# A nanobody against NADH dehydrogenase assembly factor 3

The surface covered by this nanobody consisted of one face of a helix, the strands beside it and nearby loops, with hydrophobic and charged side chains close together. The target was NADH dehydrogenase [ubiquinone] 1 alpha subcomplex assembly factor 3 from Hyphomicrobiales, or possibly one domain of it. All structures and outcomes here were computed, and none was confirmed by experiment.

Target sequence: MADPASAPFLPRQVPIEGYSERFFHFAGMSHAGSILALPSGIRPWSVETFAQLTTSALAPILAEAKALDLLFIGTGRDPAHLPDLQKQALRAAGLRFELMPTPSATATYNVLLGEGRRVAAALIAY

Starting nanobody: DVQLVESGGGLVQPGGSLRLSCAASESIFRKYLLAWYRQGPGEQRELVAVILNSGMTDYADSVKGRFTISRDNAKNMVYLLMSNLRPEDTAVYYCNRSRKGPWGQGTQVTVSS

Residues are numbered sequentially along each chain, without an antibody numbering scheme. The target's helix presented S104, T108, V111, L112 and E115. Its strands carried L70, F72, R96, E98 and M100, and its loops supplied P101 and R117.

In the starting model, the nanobody's CDR2 lay mainly against the strands, CDR1 reached target M100 and the helix, and CDR3 and the framework met target V111 and E115. Every change below was made in the nanobody, on the best design so far.

## Trial 1

S54R/T57W/D58E gave a much poorer predicted binder than the starting design. In CDR2, S54 had hydrogen-bonded to target E98, the backbone of T57 had bonded to target R96, and D58 had formed salt bridges with target R96 and R117. The variant could not be placed reliably on the target. Glutamate kept the charge at 58, but all three side chains grew, so crowding was a plausible cause.

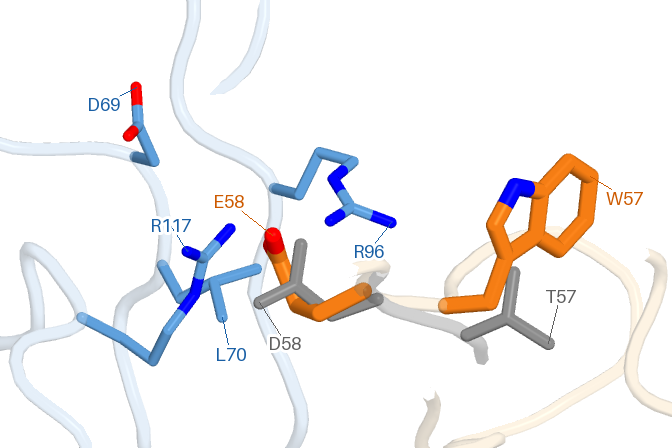
D58E and T57W laid onto the earlier pose near target L70, R96 and R117, with old side chains gray, new ones orange and target residues blue. Only one of the repeated predictions is pictured each time, with dashes for its possible hydrogen bonds; only those that persist from model to model count as bonds in the text.

## Trial 2

With L52M/Y59F/S98L, predicted binding was reduced. In CDR2, methionine 52 added target F72 to leucine's contact with E98, while F59 only grazed target R117, to which the tyrosine's backbone had bonded. L98 in CDR3 met target V111, as serine had. The nanobody also shifted, separating its L33 from target V111 and its Y37 from target E115, which may have outweighed the local gain.

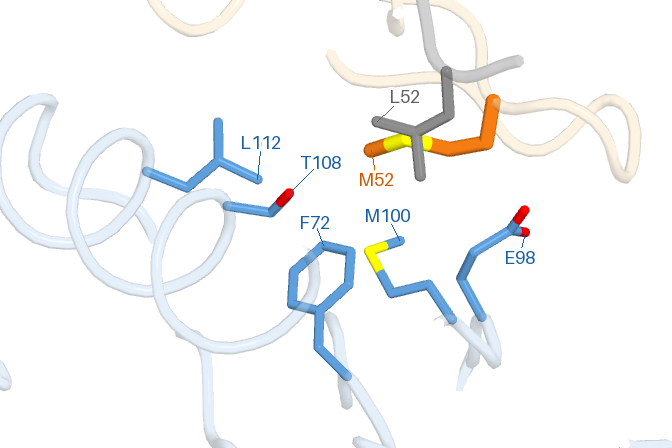
L52M beside target F72, E98 and L112.

## Trial 3

S54I alone made the design a far poorer predicted binder. The serine had hydrogen-bonded to target E98, and with isoleucine the model found no dependable pose. Isoleucine has no hydroxyl and puts a branched, nonpolar group beside a carboxylate. Both the lost bond and the extra bulk could have mattered.

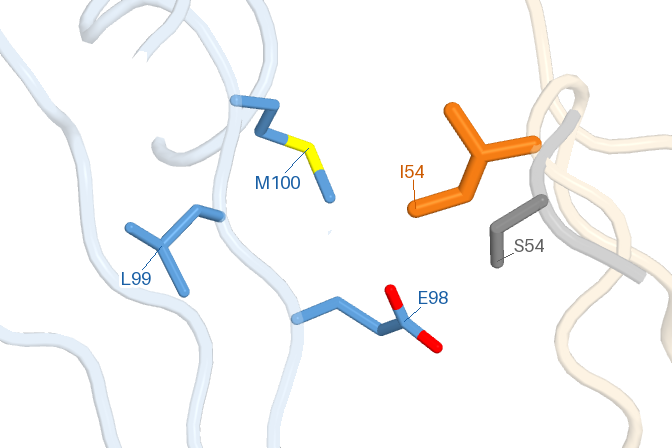
S54I beside target E98, L99 and M100.

## Trial 4

V50I/R97W/R99Y was expected to hurt badly. V50 in CDR2 had rested on target L112, while in CDR3, R97 had brushed target V111 and R99 had formed a salt bridge with target E115. No trustworthy complex emerged. Tyrosine could not replace that charge pairing, though the other changes may have shared the blame.

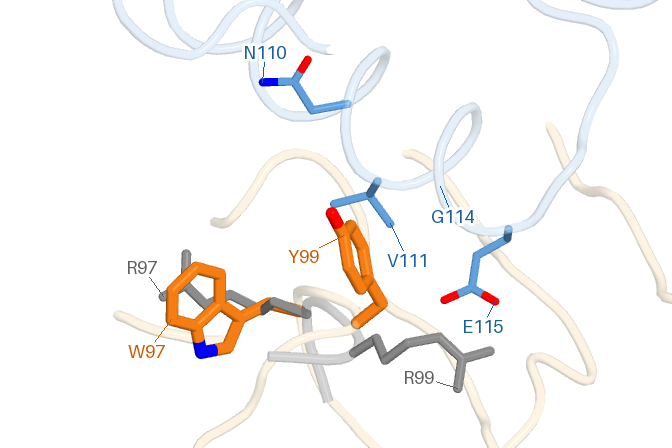
R99Y and R97W laid onto the earlier pose near target V111 and E115.

## Trial 5

L52F/T57P produced a better predicted binder, which became the best design so far. Leucine 52 had touched target E98, whereas phenylalanine also reached F72 and L112, spanning strands and helix. A broad aromatic ring suits such a hydrophobic patch. Proline 57 kept the backbone hydrogen bond to target R96 and may have stiffened CDR2. The new contacts pointed toward F52, but neither change was made alone.

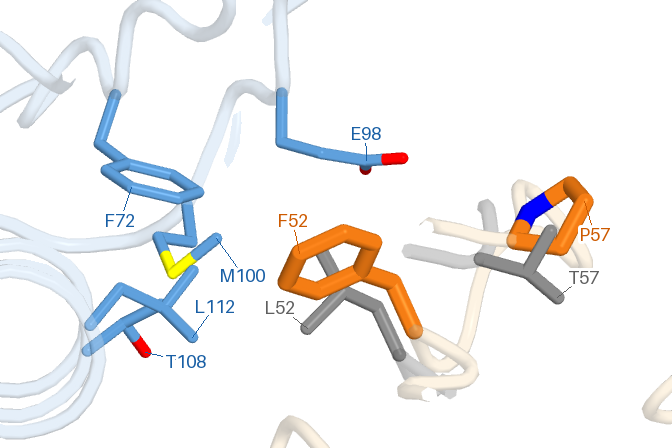
L52F and T57P with target F72, E98, T108 and L112.

## Trial 6

Predicted binding fell sharply with Y32F/L33R/D58S. In CDR1, Y32 had lain against target M100, P101 and S104, and L33 against target T108 and V111. D58 had paired with target R96 and R117. The variant's position was too uncertain to interpret, but it had put a charge at a largely nonpolar contact and removed one that complemented the arginines.

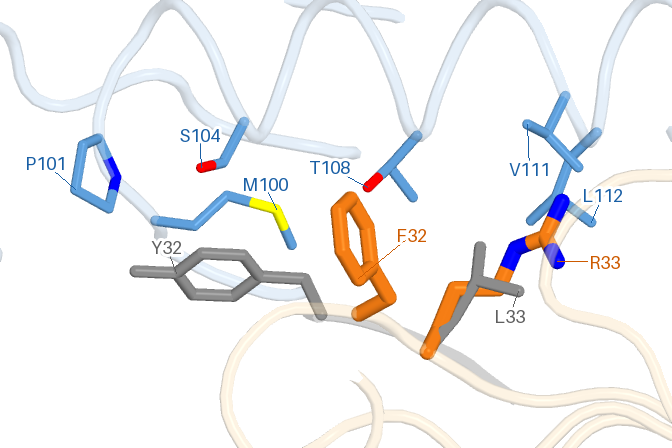
Y32F and L33R laid onto the earlier pose near target M100, P101, S104, T108 and V111.

## Trial 7

K31I left predicted binding essentially unchanged and was not kept. Neither lysine nor isoleucine at this CDR1 position made lasting contact with the target. Elsewhere, nanobody Y37 lost its hold on target E115 and S98 left target V111, at little apparent cost.

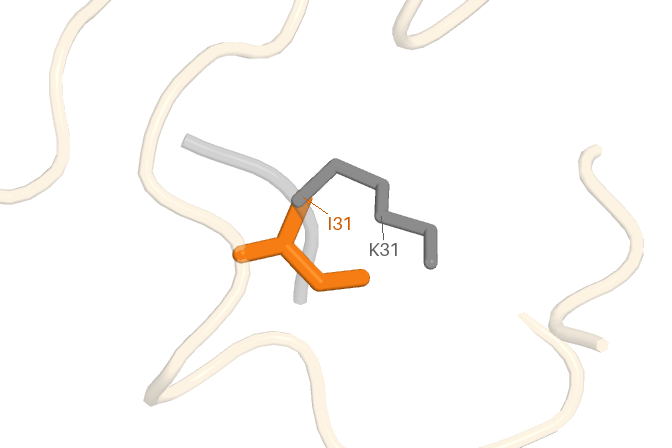
K31I, with no target residue close enough to be drawn.

## Trial 8

Y32F/D58N/R97K was a much poorer predicted binder, with no reliable pose. The changes removed the hydroxyl from the ring lying on target M100 and shortened a basic residue that had only skimmed target V111. They also neutralized position 58. Asparagine resembles aspartate in shape but cannot form salt bridges with target R96 and R117, making it a reasonable suspect.

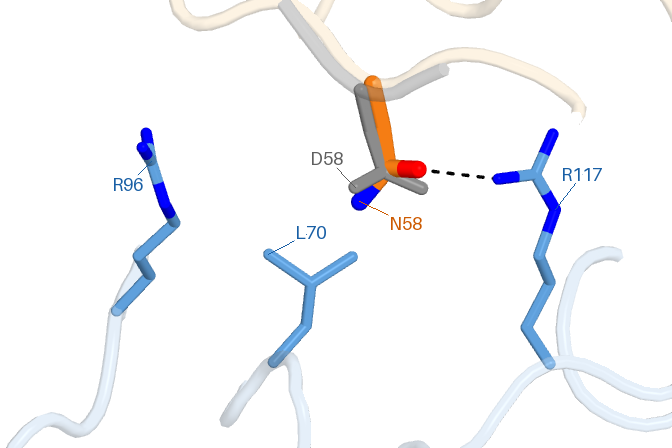
D58N beside target L70, R96 and R117.

## Trial 9

Y32N/R97G greatly reduced predicted binding. Asparagine 32 still touched target M100 and S104 and gained a hydrogen bond to S104, but lost the tyrosine's contact with P101. Glycine 97 gave up arginine's slight contact with target V111. Nanobody Y37 also lost target E115, and Y59 lost its backbone bond to target R117. The new bond evidently did not compensate, perhaps because the ring covered more surface or glycine loosened CDR3.

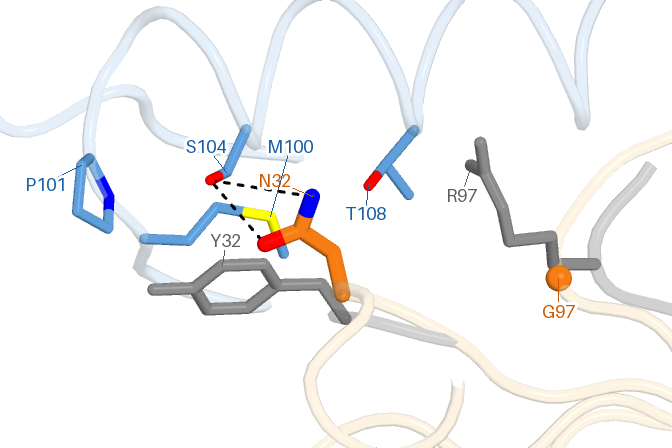
Y32N and R97G with target M100, P101, S104 and T108.

## Trial 10

L34M/D58Y was expected to hurt severely. L34 in CDR1 had made no consistent contact with the target, whereas D58 had sat against target L70 and paired with R96 and R117. The model could not settle on a complex. A bulky, neutral ring between the arginines seemed the likelier cause, although an internal effect of M34 remained possible.

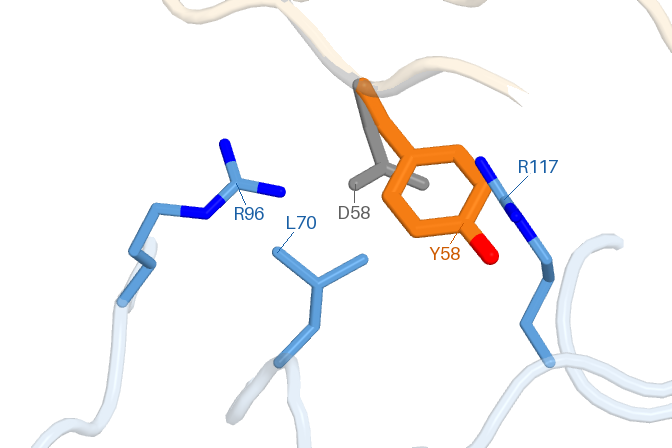
D58Y laid onto the earlier pose near target L70, R96 and R117.

## Trial 11

For S54R/M56R/R99H, predicted binding was heavily reduced. The changes replaced the hydroxyl bonded to target E98, the CDR2 methionine lying across target R96 and E98, and the arginine paired with target E115. No credible pose remained. Arginines near E98 might look attractive, but they would also bring bulk and positive charge close to target R96.

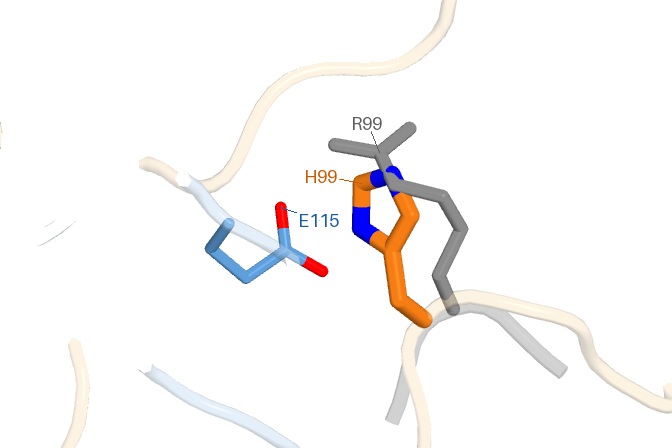
R99H laid onto the earlier pose near target E115.

## Trial 12

V50F/M56K also gave a far poorer predicted binder. V50 had by now only grazed target L112, and M56 had rested on target R96 and E98. The variant had no dependable placement, so the cause was uncertain. Phenylalanine may have been too large beside the nanobody's own F52, or lysine may have been repelled by target R96.

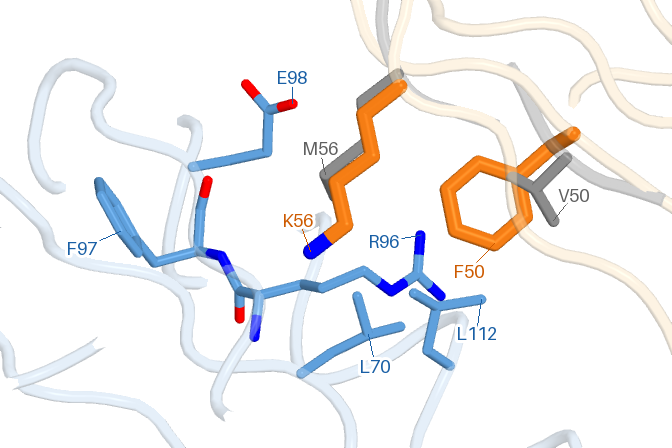
M56K and V50F laid onto the earlier pose near target R96, E98 and L112.

## Trial 13

F52N by itself cut predicted binding drastically. The phenylalanine had covered target F72, E98 and L112, and with asparagine the nanobody could not be positioned with confidence. This isolated the importance of position 52, and suggested that a small polar amide was a poor partner for the hydrophobic patch.

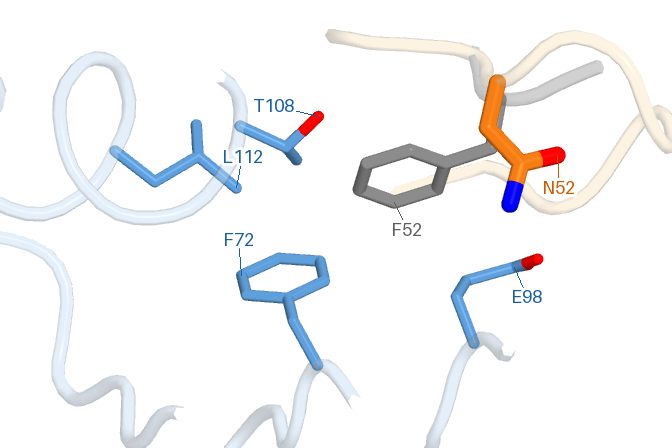
F52N laid onto the earlier pose near target F72, E98, T108 and L112.

## Trial 14

Predicted binding improved with I28L/N53K/G101S, and all three changes were carried forward. They lay in CDR1, CDR2 and CDR3, respectively, and none of these positions held a steady target contact before or after. Nanobody L33 did gain contact with target L112. An indirect adjustment of the loops was possible, but the contacts did not reveal which change helped.

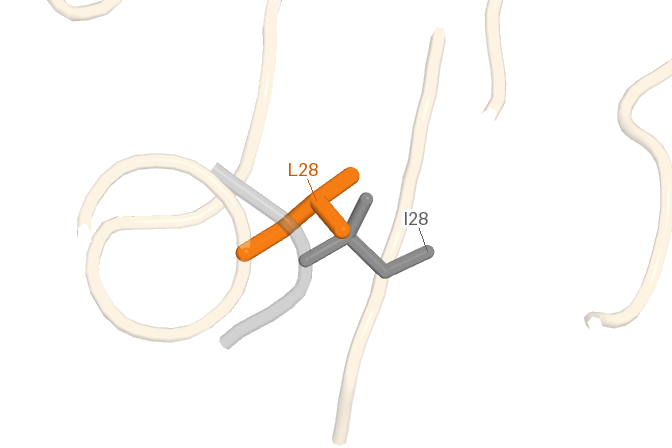
I28L, with no target residue close enough to be drawn.

## Trial 15

Y59F made no appreciable difference to predicted binding and was not adopted. The tyrosine had been only marginally in touch with target R117, and phenylalanine made a hydrogen bond to it through the backbone. The hydroxyl therefore seemed dispensable, which hinted that the loss in trial 2 came from the other changes.

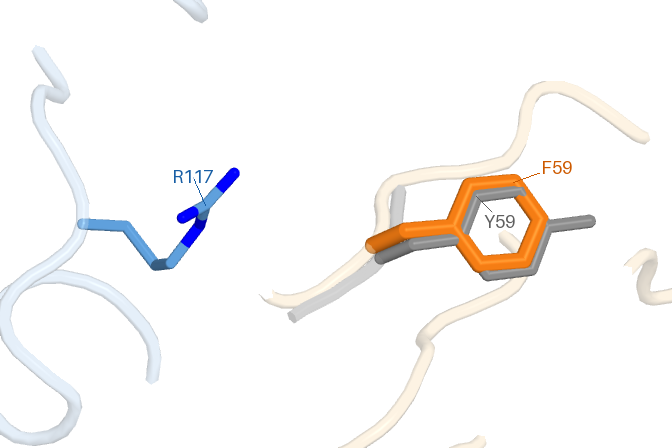
Y59F beside target R117.

## Trial 16

L33I/F52S/S54N yielded a much poorer predicted binder. L33 had touched target L112, F52 had covered target L70, F72, E98 and L112, and S54 had bonded to E98. The pose became unreliable. Losing the ring at 52 echoed trial 13 and could have been enough, so this said little about whether asparagine could serve at 54.

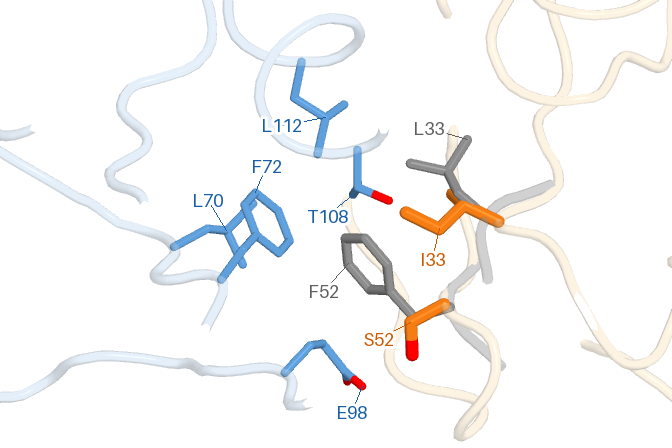
F52S and L33I laid onto the earlier pose near target L70, F72, E98 and L112.

## Trial 17

K31I, now made alongside the changes from trial 14, improved predicted binding and was kept. Position 31 again stayed clear of the target. Nanobody F52 gained contact with target T108, while S98 left target V111. At target E115, Y37 lost its hydrogen bond and R99 its close packing, though the salt bridge survived. These shifts did not clearly explain the gain, and the contrast with trial 7 suggested that the surrounding sequence mattered.

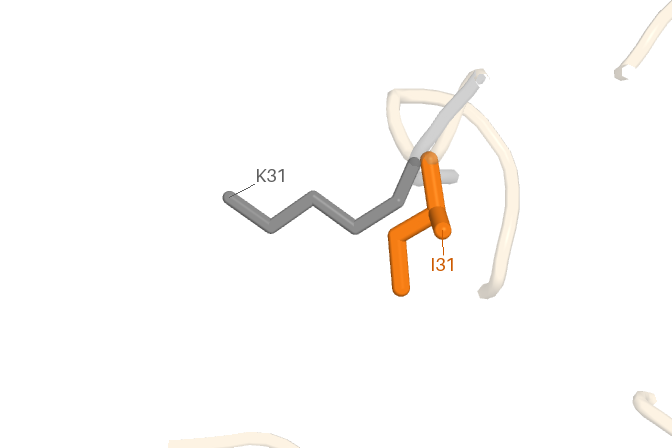
K31I, with no target residue near enough to appear.

## Trial 18

R99H alone was expected to hurt greatly. Arginine had formed a salt bridge with target E115, whereas histidine lay against target V111 instead, and nanobody F52 lost contact with target L70. Histidine is shorter and mostly uncharged at neutral pH, so the missing charge pair was the simplest explanation. That also fitted trials 4 and 11.

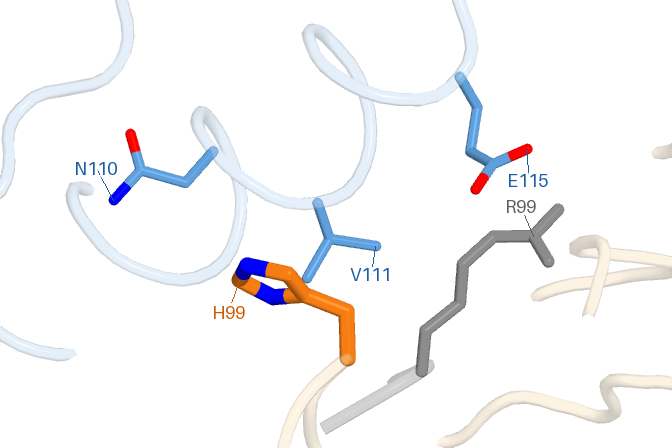
R99H beside target N110, V111 and E115.

## Trial 19

Y32F/V50L/Y59K was a poorer predicted binder than the best design so far. F32 kept the tyrosine's contacts with target M100, P101 and S104, and K59, like Y59, only brushed target R117. Leucine 50 sat more fully on target L112 than valine had, but nanobody F52 lost L112 and D58 lost target L70. The larger residue at 50 may have displaced its neighbors, although no single change was isolated.

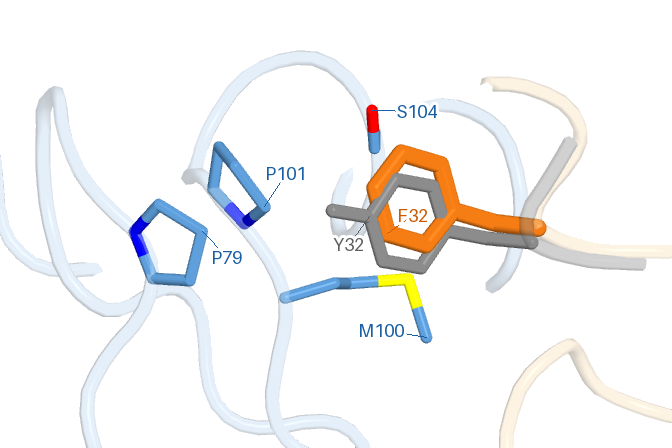
Y32F beside target P79, M100, P101 and S104.

## What this target wants from a binder

The best design overall came from trial 17 and was a far better predicted binder than the start, with a confidently modelled interface. It carried I28L/K31I/L52F/N53K/T57P/G101S.

Final nanobody: DVQLVESGGGLVQPGGSLRLSCAASESLFRIYLLAWYRQGPGEQRELVAVIFKSGMPDYADSVKGRFTISRDNAKNMVYLLMSNLRPEDTAVYYCNRSRKSPWGQGTQVTVSS

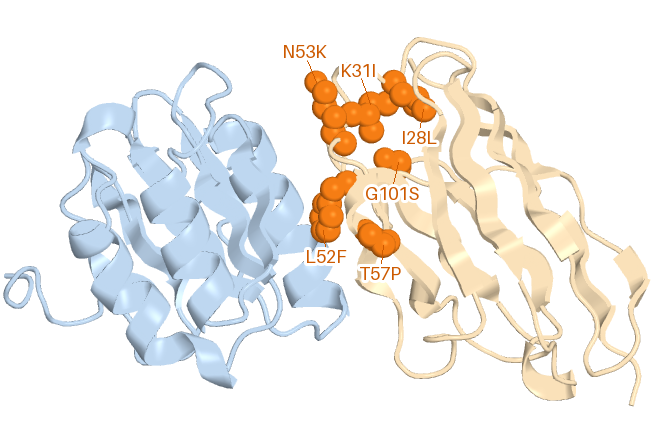
The whole final complex, with the target pale blue, the nanobody pale orange and side chains that differ from the start as orange spheres.

The predictions favored an interface centered on CDR2, with a large hydrophobic ring at nanobody position 52 covering target L70, F72, E98, T108 and L112. They also favored a small hydrogen-bonding serine at 54 for target E98, and arginine at 99 for target E115. Single changes supported each of these three positions.

With less certainty, because the changes came in groups, they favored aspartate at 58 between target R96 and R117, methionine at 56 over R96 and E98, and an aromatic ring at 32 against M100, P101 and S104. Proline at 57 preserved the backbone bond to target R96, and framework L47 remained against target E115.

The predictions argued against small polar residues at 52, bulk at 54 and losing the charge at 99. Replacing D58, enlarging V50 or making 33 or 56 basic appeared only in poorer predicted binders. Positions away from the interface offered modelled gains too, but these were hard to anticipate from contacts and, for K31I, depended on the rest of the sequence.